Editing a minibinder against a PA2169 family protein

The target is a PA2169 family four-helix-bundle protein from Rhodanobacter.

Target sequence: MTTILAGTICNPLIRRGIDLCRLYRRAASAVNEPGLRAVLEEDAQTLAAVIADVQHEVEQAGGEPRTRGSWRAALRWRLFETMAHAGTRRDSTWIRELAQDEAALLRAFERAIAGLPEAFAKGLRRQLPRLRGIHLDMHELASHARS

Starting binder: MSRSERFFLESLDELERSPSPRTREAARAVRAYYEEKGAEGVQSFKILLRYYRRNPEKLEELAARL

A model of the two together, with the target as the first chain:
């Protein structure tokens, strides 16, 4: 029971986290503002740590943690990257996309927590401060970029 | 001067009083960049100072890229 629940609920979160972490890393290599690159690298590292901890939780529950992202996300991201480099406001375009995807992941974690038995929800809940920290970073960056 | 900009400059003031020479040098480099480029990028640097205030090596790496 717990093994099936761990894989069914957590592996989609792990997949989305892997995809998003790759997006942060590509954005960090693409943005021009020096401080922005470092912020995105810090957020990518934090997200990678969250993913690793959720993978560990799945393993501890006897499940098989997902270790790879999706090719569809990789394709969508390549198309987005091409469009972003063609535009005149590269950094703000990247920030907007990252903020959107990060918020969606945070909401997915919150929904998963609400739907799980307490023993497993507790492990995911421990990740919320980290995800909310990334969310604060993106909110601050997105608010400034809009002006 | 914006509230965010004031907070950023106060953070730099604190770092320039650090007992670590590496931290002080890095903070001065960030301030020099801000004085040259203006308020653009203040939010990203404010975030980084929050992360790195107790990590002279990371602050130094940031400063070297300016």
């Amino acid at each position: 029971m717990t093994t099936i629940l761990a894989g069914t609920i957590c592996n989609p979160l792990i997949r989305r986290g892997i995809d998003l972490c790759r997006l942060y890393r590509r954005a960090a290599s693409a943005v021009n503002e020096p401080g922005l690159r470092a912020v995105l690298e810090e957020d990518a590292q934090t997200l990678a740590a969250v993913i690793a901890d959720v993978q560990h939780e799945v393993e501890q529950a006897g499940g098989e943690p997902r270790t790879r992202g999706s090719w569809r996300a990789a394709l969508r991201w390549r198309l987005f990257e091409t469009m972003a480099h063609a535009g005149t406001r590269r950094d703000s375009t990247w920030i907007r996309e990252l903020a959107q995807d990060e918020a969606a992941l945070l909401r997915a974690f919150e929904r998963a927590i609400a739907g799980l038995p307490e023993a497993f929800a507790k492990g995911l809940r421990r990740q919320l401060p980290r995800l909310r920290g990334i969310h604060l970073d993106m909110h601050e960056l997105a608010s400034h970029a809009r002006s | 001067m914006s509230r965010s900009e004031r907070f950023f400059l106060e953070s730099l003031d604190e770092l320039e009083r650090s007992p670590s020479p590496r931290t002080r040098e890095a903070a001065r480099a960030v301030r020099a960049y801000y004085e040259e480029k203006g308020a653009e990028g203040v939010q990203s640097f404010k975030i980084l100072l929050r992360y790195y205030r107790r990590n002279p090596e990371k602050l130094e790496e940031l400063a070297a890229r300016l």

All structures and outcomes here are computed predictions, and no binding was measured.

The first variant is K46E, at a binder lysine that only grazes target E140. Computed binding goes down sharply against the starting design, which remains the reference. The complex can no longer be placed reliably. Putting a negative charge beside E140 probably creates repulsion.

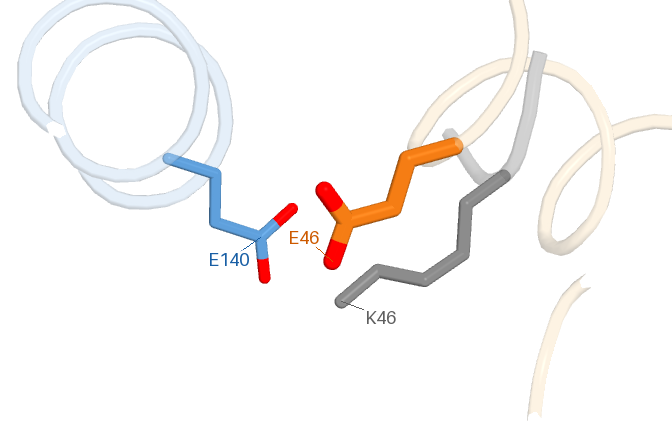
K46E laid onto the earlier pose near target E140, with the old side chain gray, the new one orange and target residues blue. Throughout, dashed lines are the polar contacts of just the one model drawn; the text goes by what most predictions agree on, which may be fewer bonds.

Next is Y51K+R65Y. Y51, on binder helix 3, lies against target E42 and D137 and hydrogen-bonds to D43 and D137. R65, on helix 4, pairs with target E41 but sits near the like-charged R37. Computed binding goes up, making this the reference. K51 forms salt bridges with D43 and D137, Y65 rests on A38, and binder S44 gains contacts with target E33 and L36. Better charge matching at either edited site could be responsible.

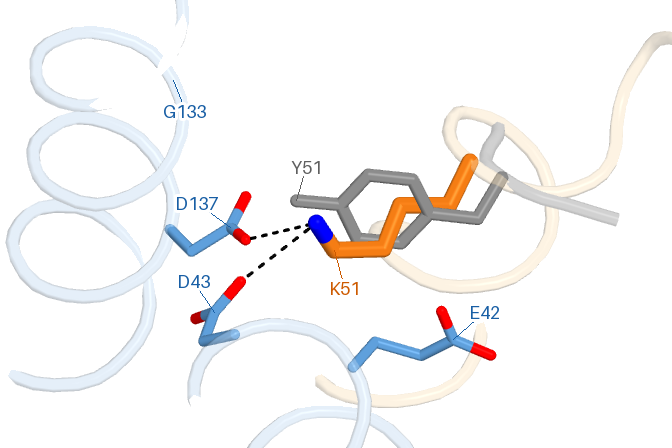
Y51K with target E42, D43 and D137.

S44A removes a hydroxyl from a serine that hydrogen-bonds to target E33 and the L36 backbone and touches G35 and L36. Computed binding goes up, and the edit is carried forward. A44 keeps the backbone bond to E33 and both packing contacts. Alanine favors helices and is easier to bury, which may outweigh the lost hydrogen bonds.

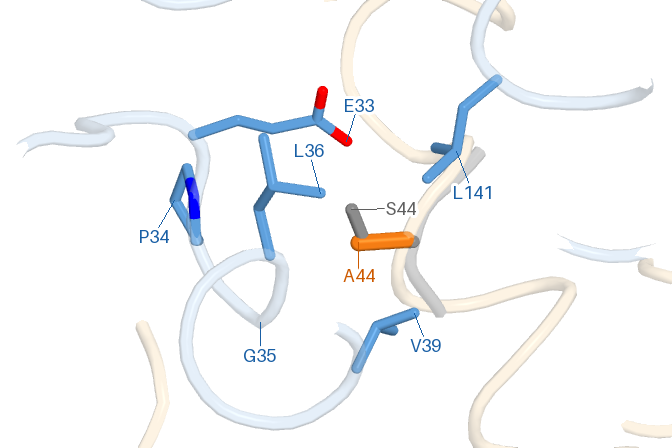
S44A with target E33, G35 and L36.

In R50L+Y65R, the old R50 touches target L136 and forms salt bridges with D137 and E140, while Y65 covers G35 and A38. The pair sends computed binding far down. R65 regains E41, but L50 finds no lasting partner. Losing the salt bridges at 50 is a plausible cause, though the reversal at 65 may contribute.

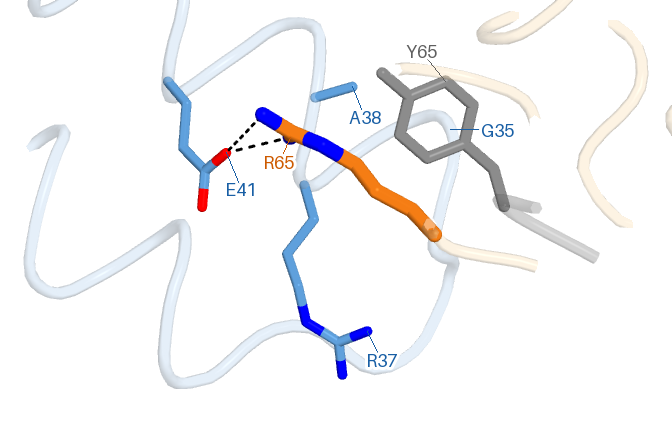
Y65R with target G35, R37, A38 and E41.

R50Q+Y52F replaces the same arginine along with Y52, which leans on target E42 and hydrogen-bonds to it. Again computed binding goes down steeply. Q50 makes no consistent contact, and F52 keeps only the packing. Both edits remove polar bonds to acidic residues, so either could be costly.

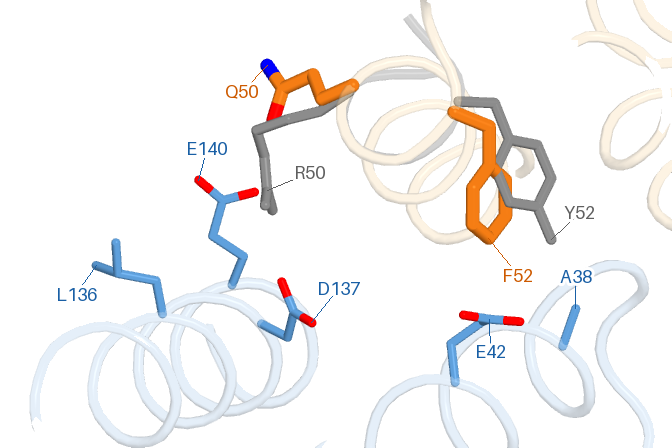
R50Q+Y52F with target E42, D137 and E140.

Y33F+A44R alters a helix 2 tyrosine resting on target P34 and the alanine tucked against G35 and L36. Computed binding goes down a long way, leaving no dependable model of the complex. Arginine may be too large for position 44, but this pair cannot separate that from the loss of the tyrosine hydroxyl.

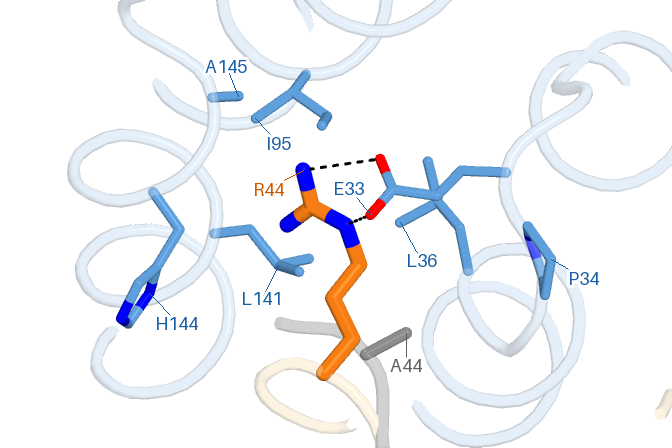
A44R with target E33, P34, L36 and L141.

E40D+G41T+R50L+Y52F combines two binder positions that skim target E33 with the arginine and tyrosine that hold D137, E140 and E42. Computed binding goes down heavily. T41 now touches E33 and binder K46 pairs with E140, but D40 and L50 have no stable contacts, F52 lacks the hydrogen bond, and binder residues 43 and 44 lose their backbone bonds to E33. The recurring loss of R50 makes it a suspect, although it is never edited alone.

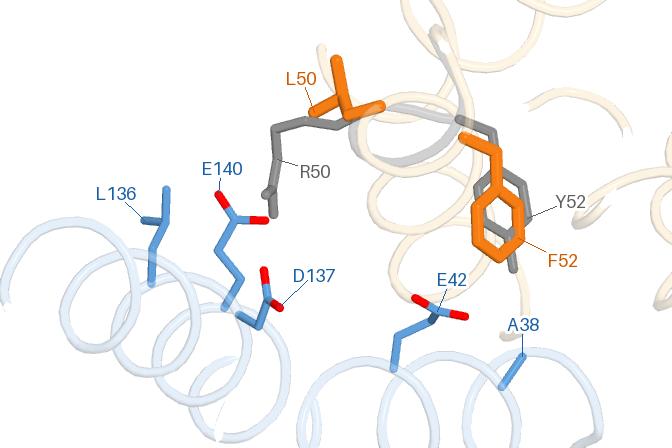
R50L+Y52F with target E42, D137 and E140.

G41V+A44H+F45D+L48E changes the side of helix 3 that faces target E33 through V39. G41 brushes E33, A44 meets G35 and L36, F45 covers P34, and L48 lies across G35, A38 and V39. Computed binding goes far down, and the binder's placement becomes uncertain. Two acids on a largely nonpolar patch, plus added bulk at 44, probably fit poorly.

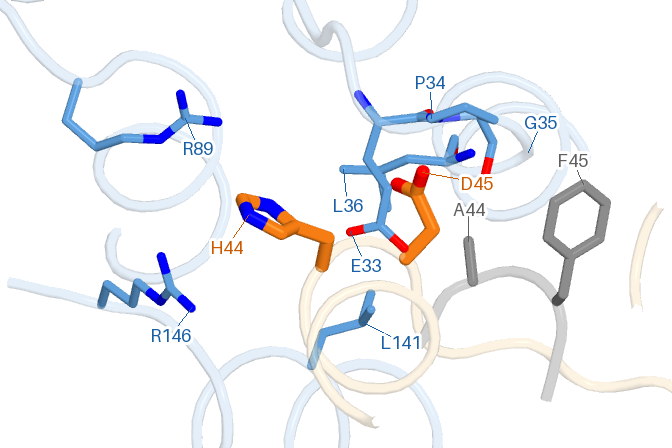
A44H+F45D laid onto the earlier pose, with target P34, G35 and L36.

In L15A+T23V+G41H+Q43I, the first two residues have no regular target contact, G41 grazes target E33, and Q43 touches H144 and makes a backbone bond to E33. Here computed binding goes up, and all four edits enter the reference. I43 reaches E140, L141 and H144, while A15 and V23 stay off the target and H41 remains marginal. Elsewhere on the binder, K46 pairs with E140, F45 adds G35, and A44 loses its backbone bond. Broader nonpolar packing by I43 is the most visible explanation, but it is not isolated.

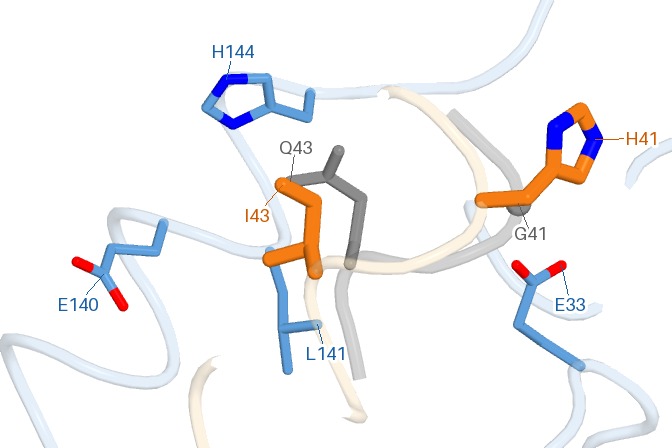
Q43I+G41H with target E33, E140, L141 and H144.

F45M swaps the ring covering target P34 and G35 for a flexible chain. This one edit takes computed binding sharply down. M45 retains only P34. Further away, binder K51 loses target E42 and D43, and binder K58 loses its salt bridge to E42, despite new backbone bonds to E33. The ring may help set the angle of the whole binder.

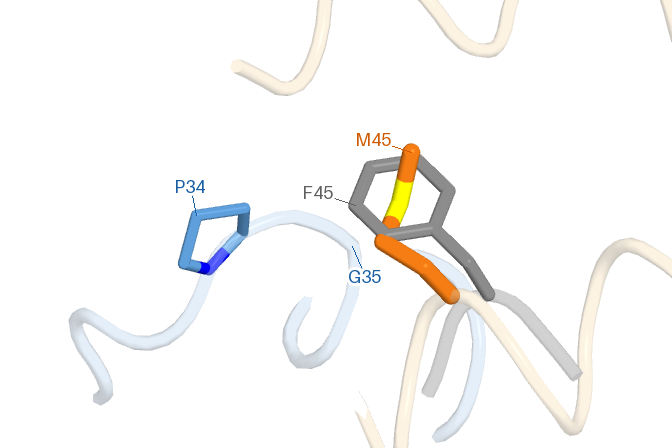
F45M with target P34 and G35.

E40Q+F45Q+I47L+L48F edits E40, which skims target E33 and H144, and three nonpolar residues: F45 on P34 and G35, I47 on V39, D137 and L141, and L48 on G35, A38 and V39. Computed binding goes down greatly, with no trustworthy arrangement to inspect. Losing the F45 ring could be enough, so the effect of reshaping 47 and 48 stays open.

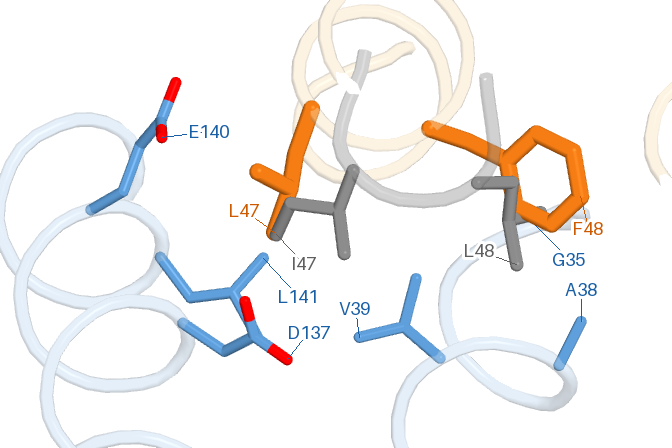
I47L+L48F with target A38, V39, D137 and L141.

Y33F+K46R changes the tyrosine on target P34 and the lysine paired with E140. Computed binding goes down by a wide margin. F33 still meets P34, whereas R46 only brushes E140 and H144. Keeping the charge does not preserve the salt bridge, though either edit could account for the drop.

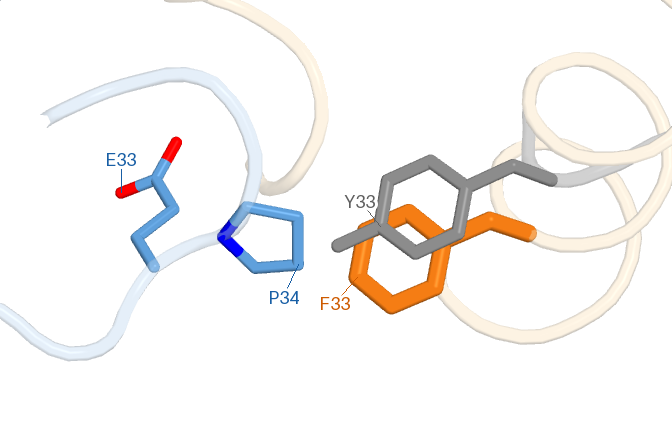
Y33F with target E33 and P34.

V42A+I43V+A44G+L48M involves V42, which has no consistent target contact, I43 on target E140, L141 and H144, A44 on G35 and L36, and L48 on G35, A38 and V39. Computed binding goes down, by less than in the other declines so far. V43 keeps only H144, G44 makes just glancing contacts, and M48 trades G35 for E42. Binder H41 gains a hydrogen bond to E33, but K46 loses E140. The smaller side chains probably loosen the fit.

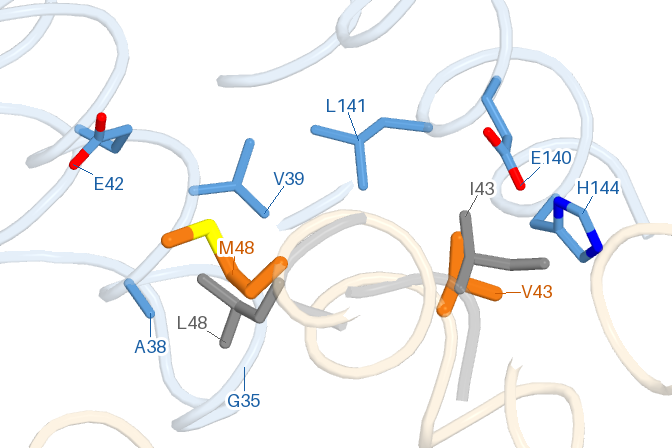
L48M+I43V with target A38, V39, L141 and H144.

Y33F by itself removes only the hydroxyl from the ring on target P34. Computed binding goes steeply down. F33 still touches P34, so the contacts do not explain the result. This edit alone could account for the drops with A44R and K46R, which leaves their own effects unresolved.

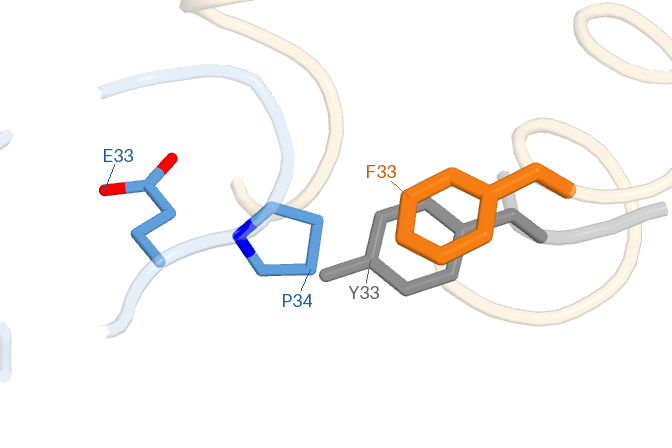
Y33F with target E33 and P34.

L48R+Y52A replaces the leucine on target G35, A38 and V39 and the tyrosine bonded to E42. Down goes computed binding, by a large amount, and no reliable pose emerges. A charge on the nonpolar patch and the removal of a ring beside it are both plausible causes.

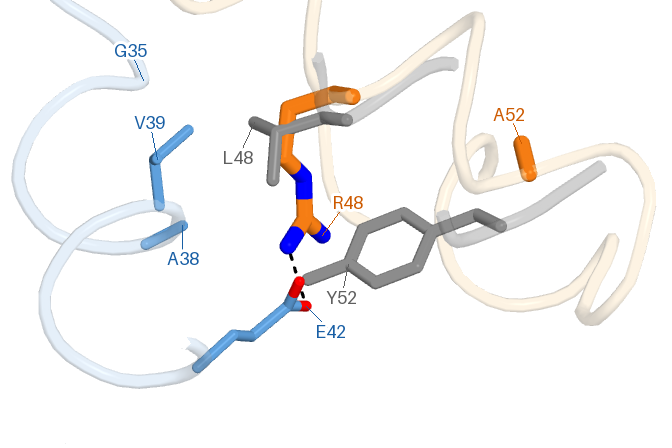
L48R+Y52A with target G35, A38, V39 and E42.

Y33E+F45N+K46S+R50K changes both rings on target P34, the lysine paired with E140, and the arginine bridging D137 and E140. Computed binding goes down severely, and the binding mode is uncertain. So much changes that this says little about whether lysine could serve at 50.

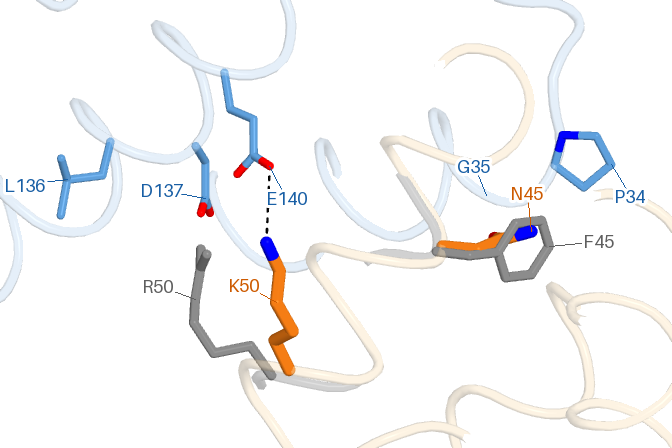
R50K+F45N with target P34, G35, D137 and E140.

The best design is therefore the reference carrying L15A+T23V+G41H+Q43I+S44A+Y51K+R65Y. Its computed binding is far above that of the start, and its interface is predicted with confidence.

Final binder: MSRSERFFLESLDEAERSPSPRVREAARAVRAYYEEKGAEHVIAFKILLRKYRRNPEKLEELAAYL

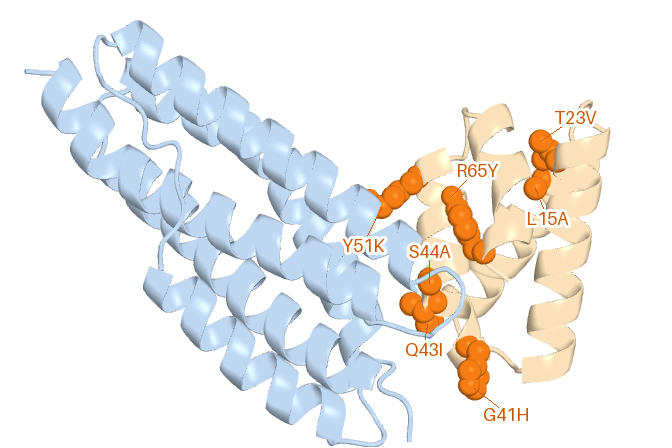
The final complex, with the target pale blue, the binder pale orange and side chains that differ from the start as orange spheres.

The predictions favor a binder whose helix 3 brings nonpolar side chains to the target's P34 to V39 stretch and L141. That means a small alanine at binder position 44, phenylalanine at 45, and branched residues such as I43, I47 and L48, with Y33 and Y65 alongside. Around this patch, they favor positive or hydrogen-bonding partners for the target's acids: K46 for E140, R50 for D137 and E140, K51 for D43 and D137, and Y52 and K58 for E42.

Single edits give the firmest guidance: prefer alanine to serine at 44, and avoid glutamate at 46, methionine at 45 and phenylalanine at 33. More tentatively, the combined edits argue against removing R50, putting charge at 45 or 48, or making 44 much larger or smaller.